A minibinder against a BsuPI domain protein

The starting design is an 82-residue minibinder that lays one strand alongside a loop of its target, an intracellular proteinase inhibitor BsuPI domain-containing protein from Gemmatimonadota. All structures and binding outcomes here come from computation, with none measured.

Target sequence, possibly one domain of the full protein: MSGPPVSAALDVLVRDGIELAFRVTNNEVRKLELQFPSGQTHDFAVVDSLGREIWRWSEGRLFTQALQTRVLESNASLSWSARWRESLAPGRYAAIATLLSENRPIEQRVEFVVGAAQAADSRE

Starting binder: GYRIRQYNDKNGRPMLELESKKTGEKYVMRPNFKSPEKLDPEERKLYESILEELEKQEPESEEEAKAMEKVIEILKKNLAAQ

Co-folded model of the target and the binder:
């Protein structure tokens, strides 16, 4: 029964900006204790084709500055979502989702493309 | 009320810290002027509560006054964007 002990997925939907869904699953039979240095458990970011960060979900948000632990039971998942309503120029981008646990850091990166028709929808 | 200070993280990026004088709870925020698209109802309540307290208090230094102005501006902008 081999497989990654913890799996993660990042889904990106391009519609009037972007929608992001990030999921982390504990595939072990033993519970997983995730240790966070603050109230921020995750983050999202978008980078352009030159690697420049053009959006970060955590900017402007308040997070408690206190250590916390979350328990992820066997076969359970944690998930987060976000939407960024932005008129993106046509082009290639990447979405990045991060689990900010210090004892189990995880990052997912998904490239996506914005087409000319999707960019034009922002004119309204 | 709240104590407010600005500091730089390990990468030299500015951070804002708020410490509740009543509870000692600390909050941190990356300052920017681009508002979040959506706040959870609990986030909205927290932001509104903090803003109400900050508009009633006097800063204890010029440095705190500058940091407080930034926090107030960010909170107002984020709430207005909802």

The target loop runs through Glu59, Gly60, Arg61, Leu62, Phe63, Thr64 and Gln65. The binder's third strand and the residue just after it make backbone hydrogen bonds with this stretch: Lys26 to Gln65, Val28 to Phe63, and Arg30 to Gly60. Binder Leu18, Met29 and Tyr47 gather around target Leu62, while binder Glu43 forms a salt bridge with target Arg61 and binder Lys38 hydrogen bonds to the same arginine.

The first round substitutes L39V, and the predicted verdict is weaker binding. Leu39, in a binder loop, only grazes target Arg61, and the shorter valine keeps no lasting contact. So small a change in contact suggests that leucine may also help shape its own loop. The starting design stays.

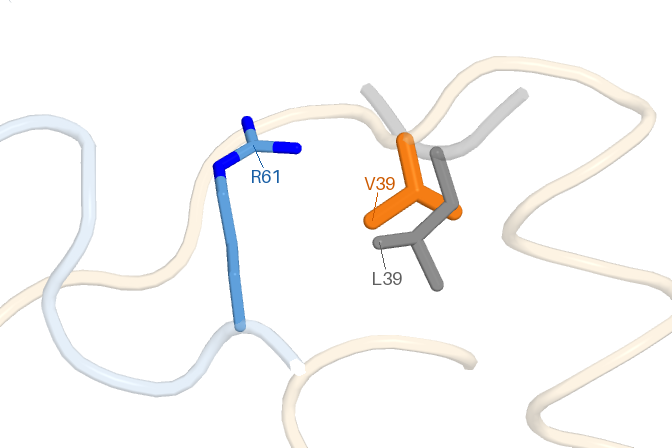
L39V beside target Arg61, with the old side chain in gray, the new one in orange and the target in blue. These views use one predicted model apiece and draw its polar contacts as dashes; the text goes by what most predictions agree on, which may be fewer bonds.

Next the binder is modified through N32Y, and its predicted affinity falls sharply. Asn32, in the loop after the third strand, lightly touches target Glu59. With tyrosine there, the binder cannot be placed on the target with confidence. The ring may be too bulky for this spot, though there are no reliable new contacts to show it.

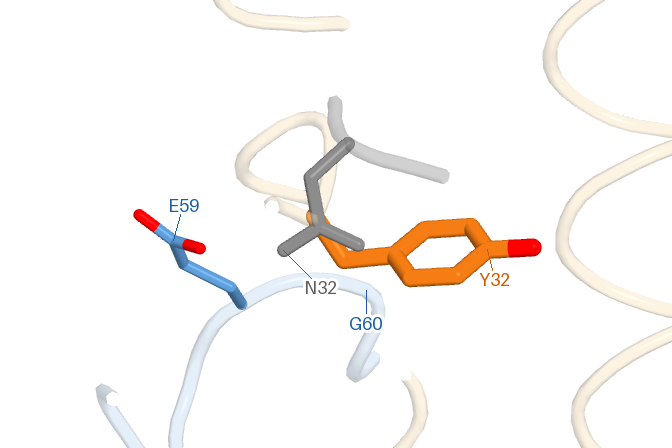
N32Y with target Glu59 and Gly60.

If the binder takes K26R, the complex is expected to form about as readily. Lysine and arginine both hydrogen bond to target Gln65 through the backbone, so exchanging one long, positive side chain for another leaves the link intact. Lysine stays.

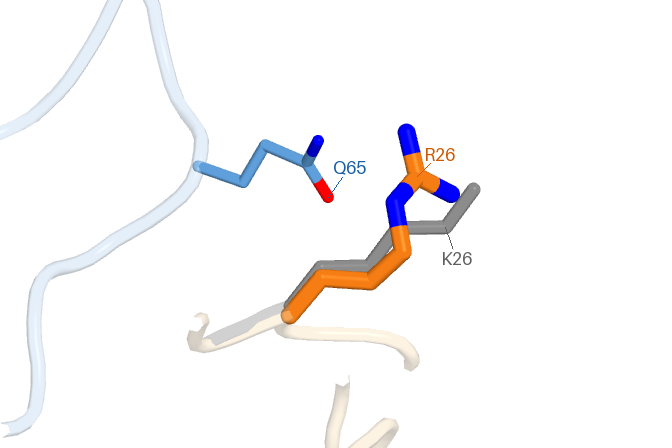
K26R with target Gln65.

For L46V, in the binder's first helix, the computed verdict is steady binding. Leucine has no persistent target contact in this design, and valine just brushes target Leu62. That touch brings no evident gain, and leucine is kept.

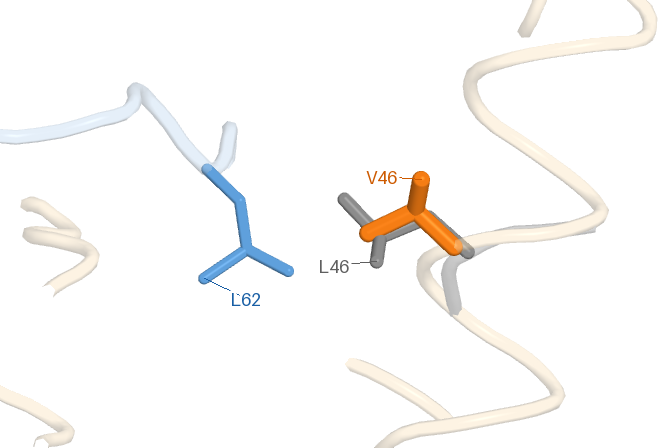
L46V with target Leu62.

With R30N, the binder's predicted affinity rises. At this loop position, both residues rest against target Glu59 and share a backbone hydrogen bond with Gly60, so the contacts do not explain the gain. Possibly a short, neutral side chain is easier to accommodate than a long, positive one on a surface that carries Arg56 and Arg61. R30N is carried forward into the best design so far.

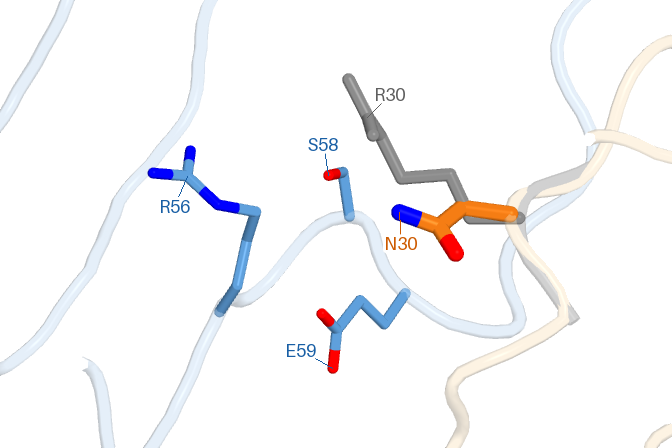
R30N with target Arg56, Ser58 and Glu59.

When that design takes K26V, the complex is predicted to form just about as readily. Valine, like lysine, lies against target Gln65 and keeps the backbone hydrogen bond. The positive charge appears dispensable, but removing it gains nothing, and the substitution is set aside.

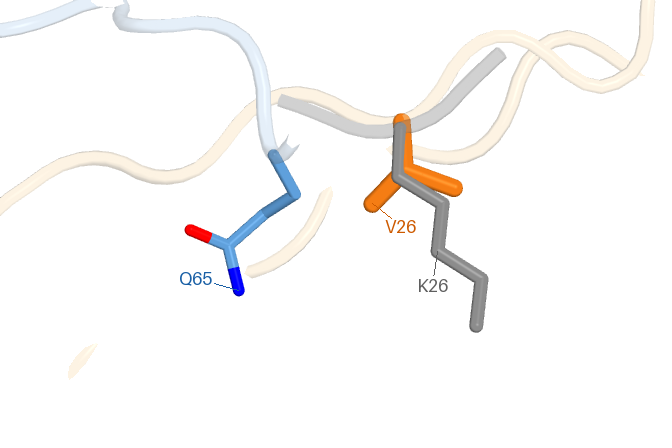
K26V with target Gln65.

The verdict on Y27F, in the third strand, is little change in modelled binding. Tyrosine packs against target Phe63 and Thr64, and phenylalanine does the same while also reaching Leu62. The shared ring seems to do the work, with little owed to the hydroxyl. Tyrosine remains.

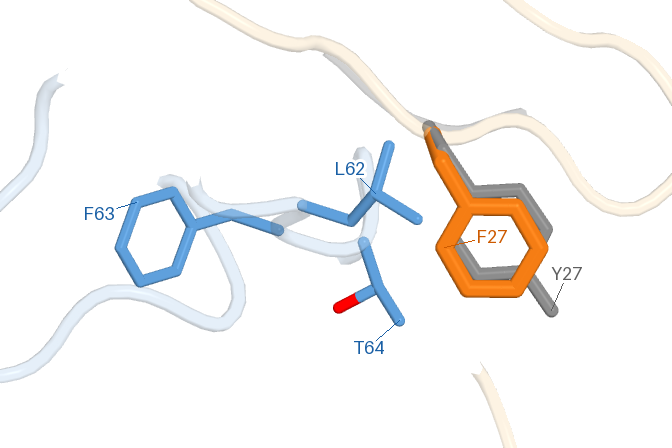
Y27F with target Leu62, Phe63 and Thr64.

The following round brings V28F, and the computed affinity goes up. Valine makes the strand's backbone hydrogen bond to target Phe63 and leans on Gln65. Phenylalanine keeps both interactions and spreads across Phe63, Thr64 and Ser38, which lies in another target loop. The broad ring probably covers surface that valine is too small to reach. The best design so far now carries V28F/R30N.

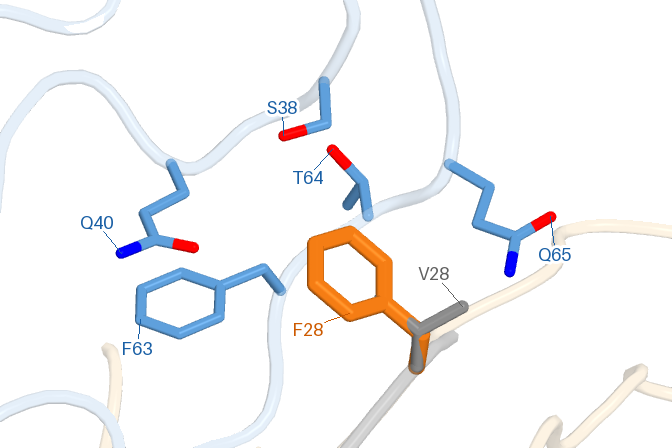
V28F with target Ser38, Gln40, Phe63, Thr64 and Gln65.

Given K26L, the binder is expected to form its complex as readily as before. Leucine preserves both the backbone hydrogen bond and the packing with target Gln65. Charged, branched and greasy side chains have all served here, which suggests that the main chain is what counts. Lysine is again retained.

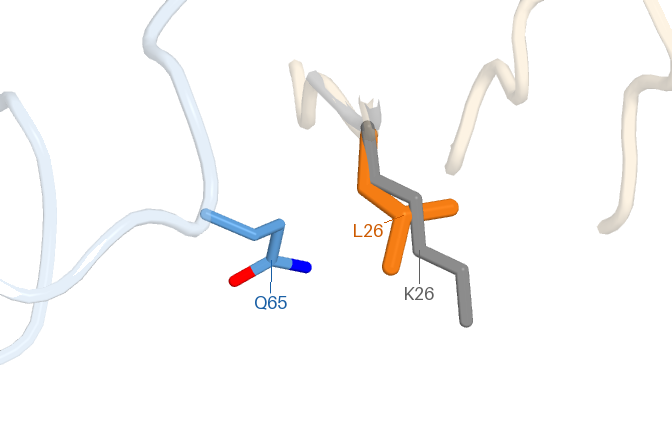
K26L with target Gln65.

For F28I, the predicted verdict is poorer binding. Isoleucine holds the backbone hydrogen bond and still lies against target Phe63 and Gln65, but it gives up Ser38 and Thr64. Hydrophobic character alone apparently cannot replace the reach of the ring, and phenylalanine stays.

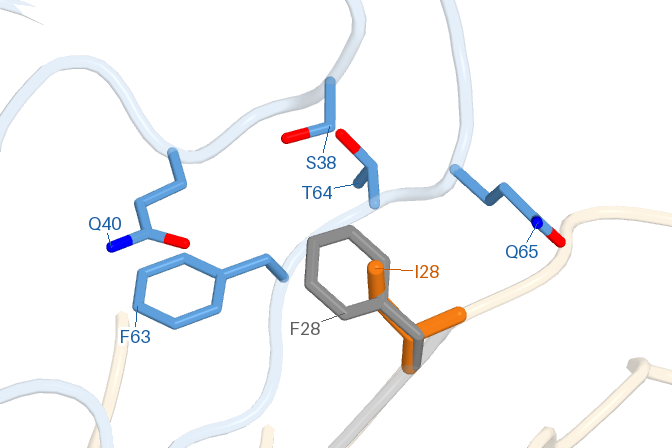
F28I with target Ser38, Gln40, Phe63, Thr64 and Gln65.

Through F28L the same position changes again, and predicted affinity drops steeply. Leucine keeps the backbone bond to target Phe63 but packs only against Gln65. Valine had much the same contacts, so lost packing may not be the whole story. Leucine also lacks the branching next to the backbone that suits valine and isoleucine to strands. Phenylalanine is kept.

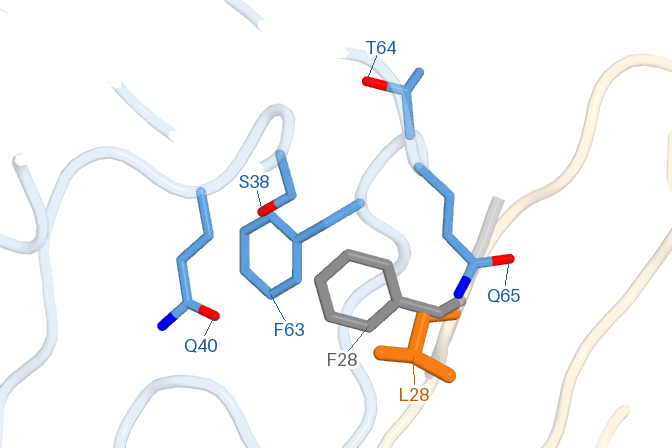
F28L with target Ser38, Gln40, Phe63, Thr64 and Gln65.

If the binder undergoes L39E, the complex is predicted to form far less readily. One might expect glutamate to pair with target Arg61, but it makes no stable target contact, and binder Lys38 loses its hydrogen bond to that arginine. Together with the valine result, this suggests that the loop relies on leucine's size and hydrophobicity, so leucine stays.

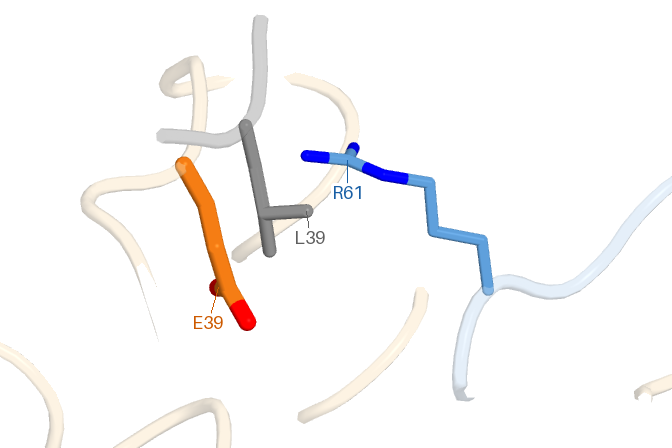
L39E with target Arg61.

The computed verdict on K34A is much weaker binding. Lysine, in the same binder loop, skims target Ile54 and Glu59, whereas alanine skims Glu59 and Gly60. The Lys38 hydrogen bond to target Arg61 disappears again. These light contacts hardly account for so large an effect, although lost attraction to Glu59 or a shift in the loop could contribute. Lys34 is retained.

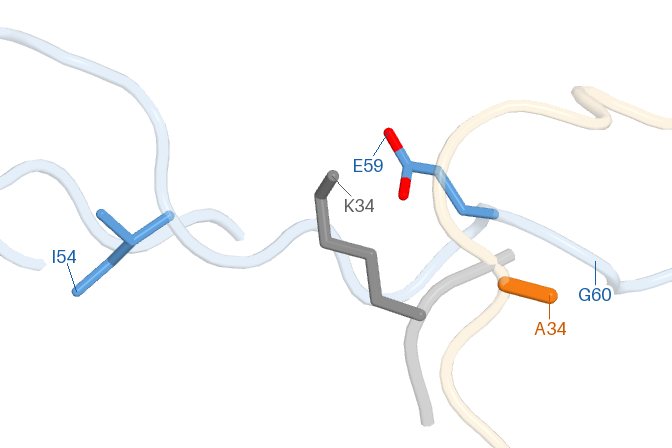
K34A with target Ile54, Glu59 and Gly60.

With N32V, predicted affinity holds steady. In the best design so far, Asn32 both hydrogen bonds to target Glu59 and packs against it, and valine keeps only the packing. Binder Lys34 now lies against Glu59 and bonds to its backbone, but also comes near the like charge of Arg61. Hydrogen bonds from binder Lys38 to Arg61 and from binder Asn78 to Gly60 are lost.

The gains and losses seem to cancel, and asparagine stays. Notice that the Lys38 bond can go without a net penalty, so its loss alone is unlikely to explain L39E or K34A.

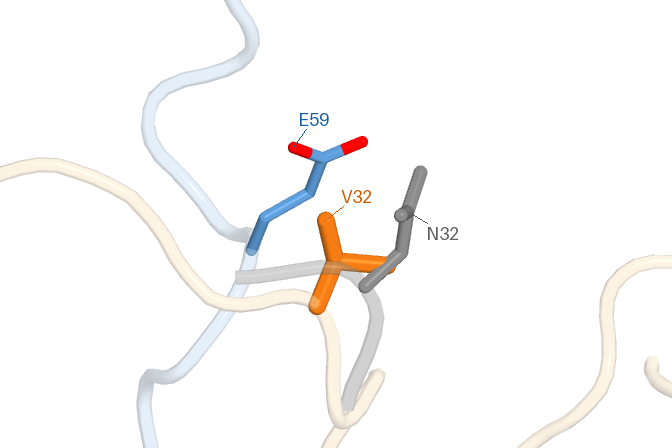
N32V with target Glu59.

If the binder takes E37F, the complex is expected to form more readily. Glutamate at this loop position looks well occupied: it forms a salt bridge with target Arg61, and it hydrogen bonds to and packs against Trp55 and Trp57. Phenylalanine trades all this for packing on Gly60 and Arg61. Glycine leaves its backbone exposed and arginine offers a long, partly nonpolar flank, both plausible resting places for a ring that is also cheaper to bury than a charge.

The rest of the interface adjusts too. Binder Glu17 now packs against target Gln65, binder Leu46 meets Leu62, and binder Tyr47 moves its hydrogen bond from the backbone of Leu62 to that of Gly60. Binder Met29 and Lys38 lose their contacts with Arg61. The gain may owe something to this resettling as well as to the ring, and E37F is carried forward.

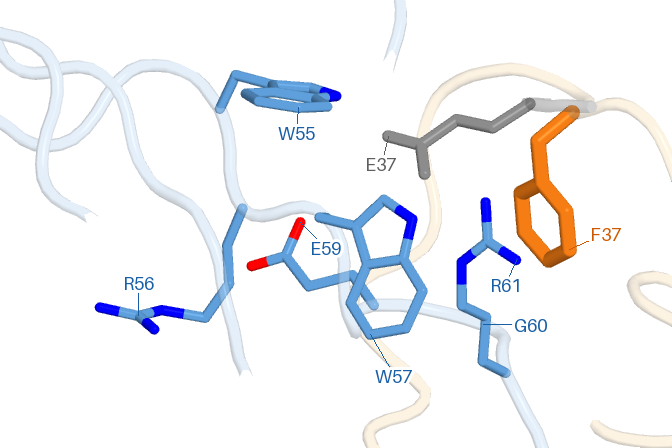
E37F with target Trp55, Arg56, Trp57, Glu59, Gly60 and Arg61.

For L18M, in the binder's second strand, the verdict is essentially unchanged predicted binding. Methionine packs against target Leu62 as leucine does, so either medium-sized hydrophobic side chain seems adequate. Leucine is kept.

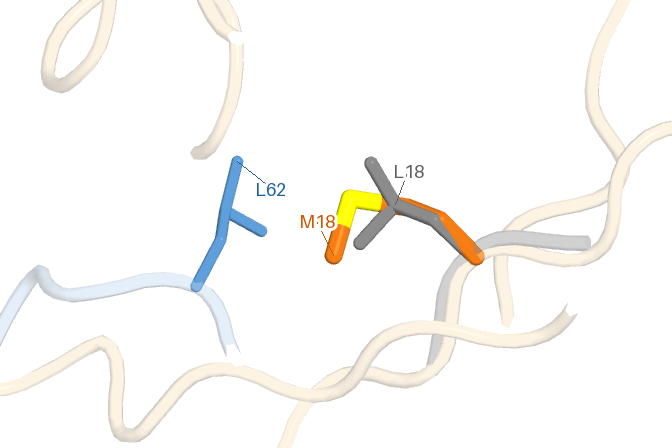
L18M with target Leu62.

The best design overall carries V28F/R30N/E37F. It is predicted to bind far better than the starting design, and its interface is modelled with confidence.

Final binder: GYRIRQYNDKNGRPMLELESKKTGEKYFMNPNFKSPFKLDPEERKLYESILEELEKQEPESEEEAKAMEKVIEILKKNLAAQ

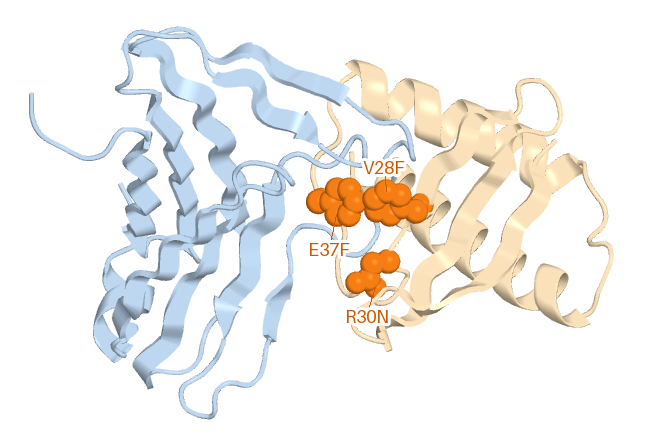
The whole final complex, with the target in pale blue, the binder in pale orange and the side chains that differ from the start as orange spheres.

For this target, the predictions favor a binder that follows the loop from Glu59 to Gln65, making backbone hydrogen bonds from positions 26, 28 and 30. Position 26 accepts varied side chains, and position 27 takes either tyrosine or phenylalanine. Position 28 does best with phenylalanine, which reaches target Ser38 as well as Phe63 through Gln65, and position 30 prefers asparagine to arginine. Phenylalanine at 37 covers target Gly60 and Arg61, while binder Glu43 supplies the salt bridge to that arginine. Binder Leu18, Met29, Leu46 and Tyr47 give target Leu62 a hydrophobic surround.

The predictions argue against aliphatic replacements for the ring at 28, against tyrosine at 32, where compact asparagine or valine fits, and against alanine in place of Lys34. They also favor keeping Leu39 over valine or glutamate, a reminder that a loop residue can matter a great deal while making very little contact with the target.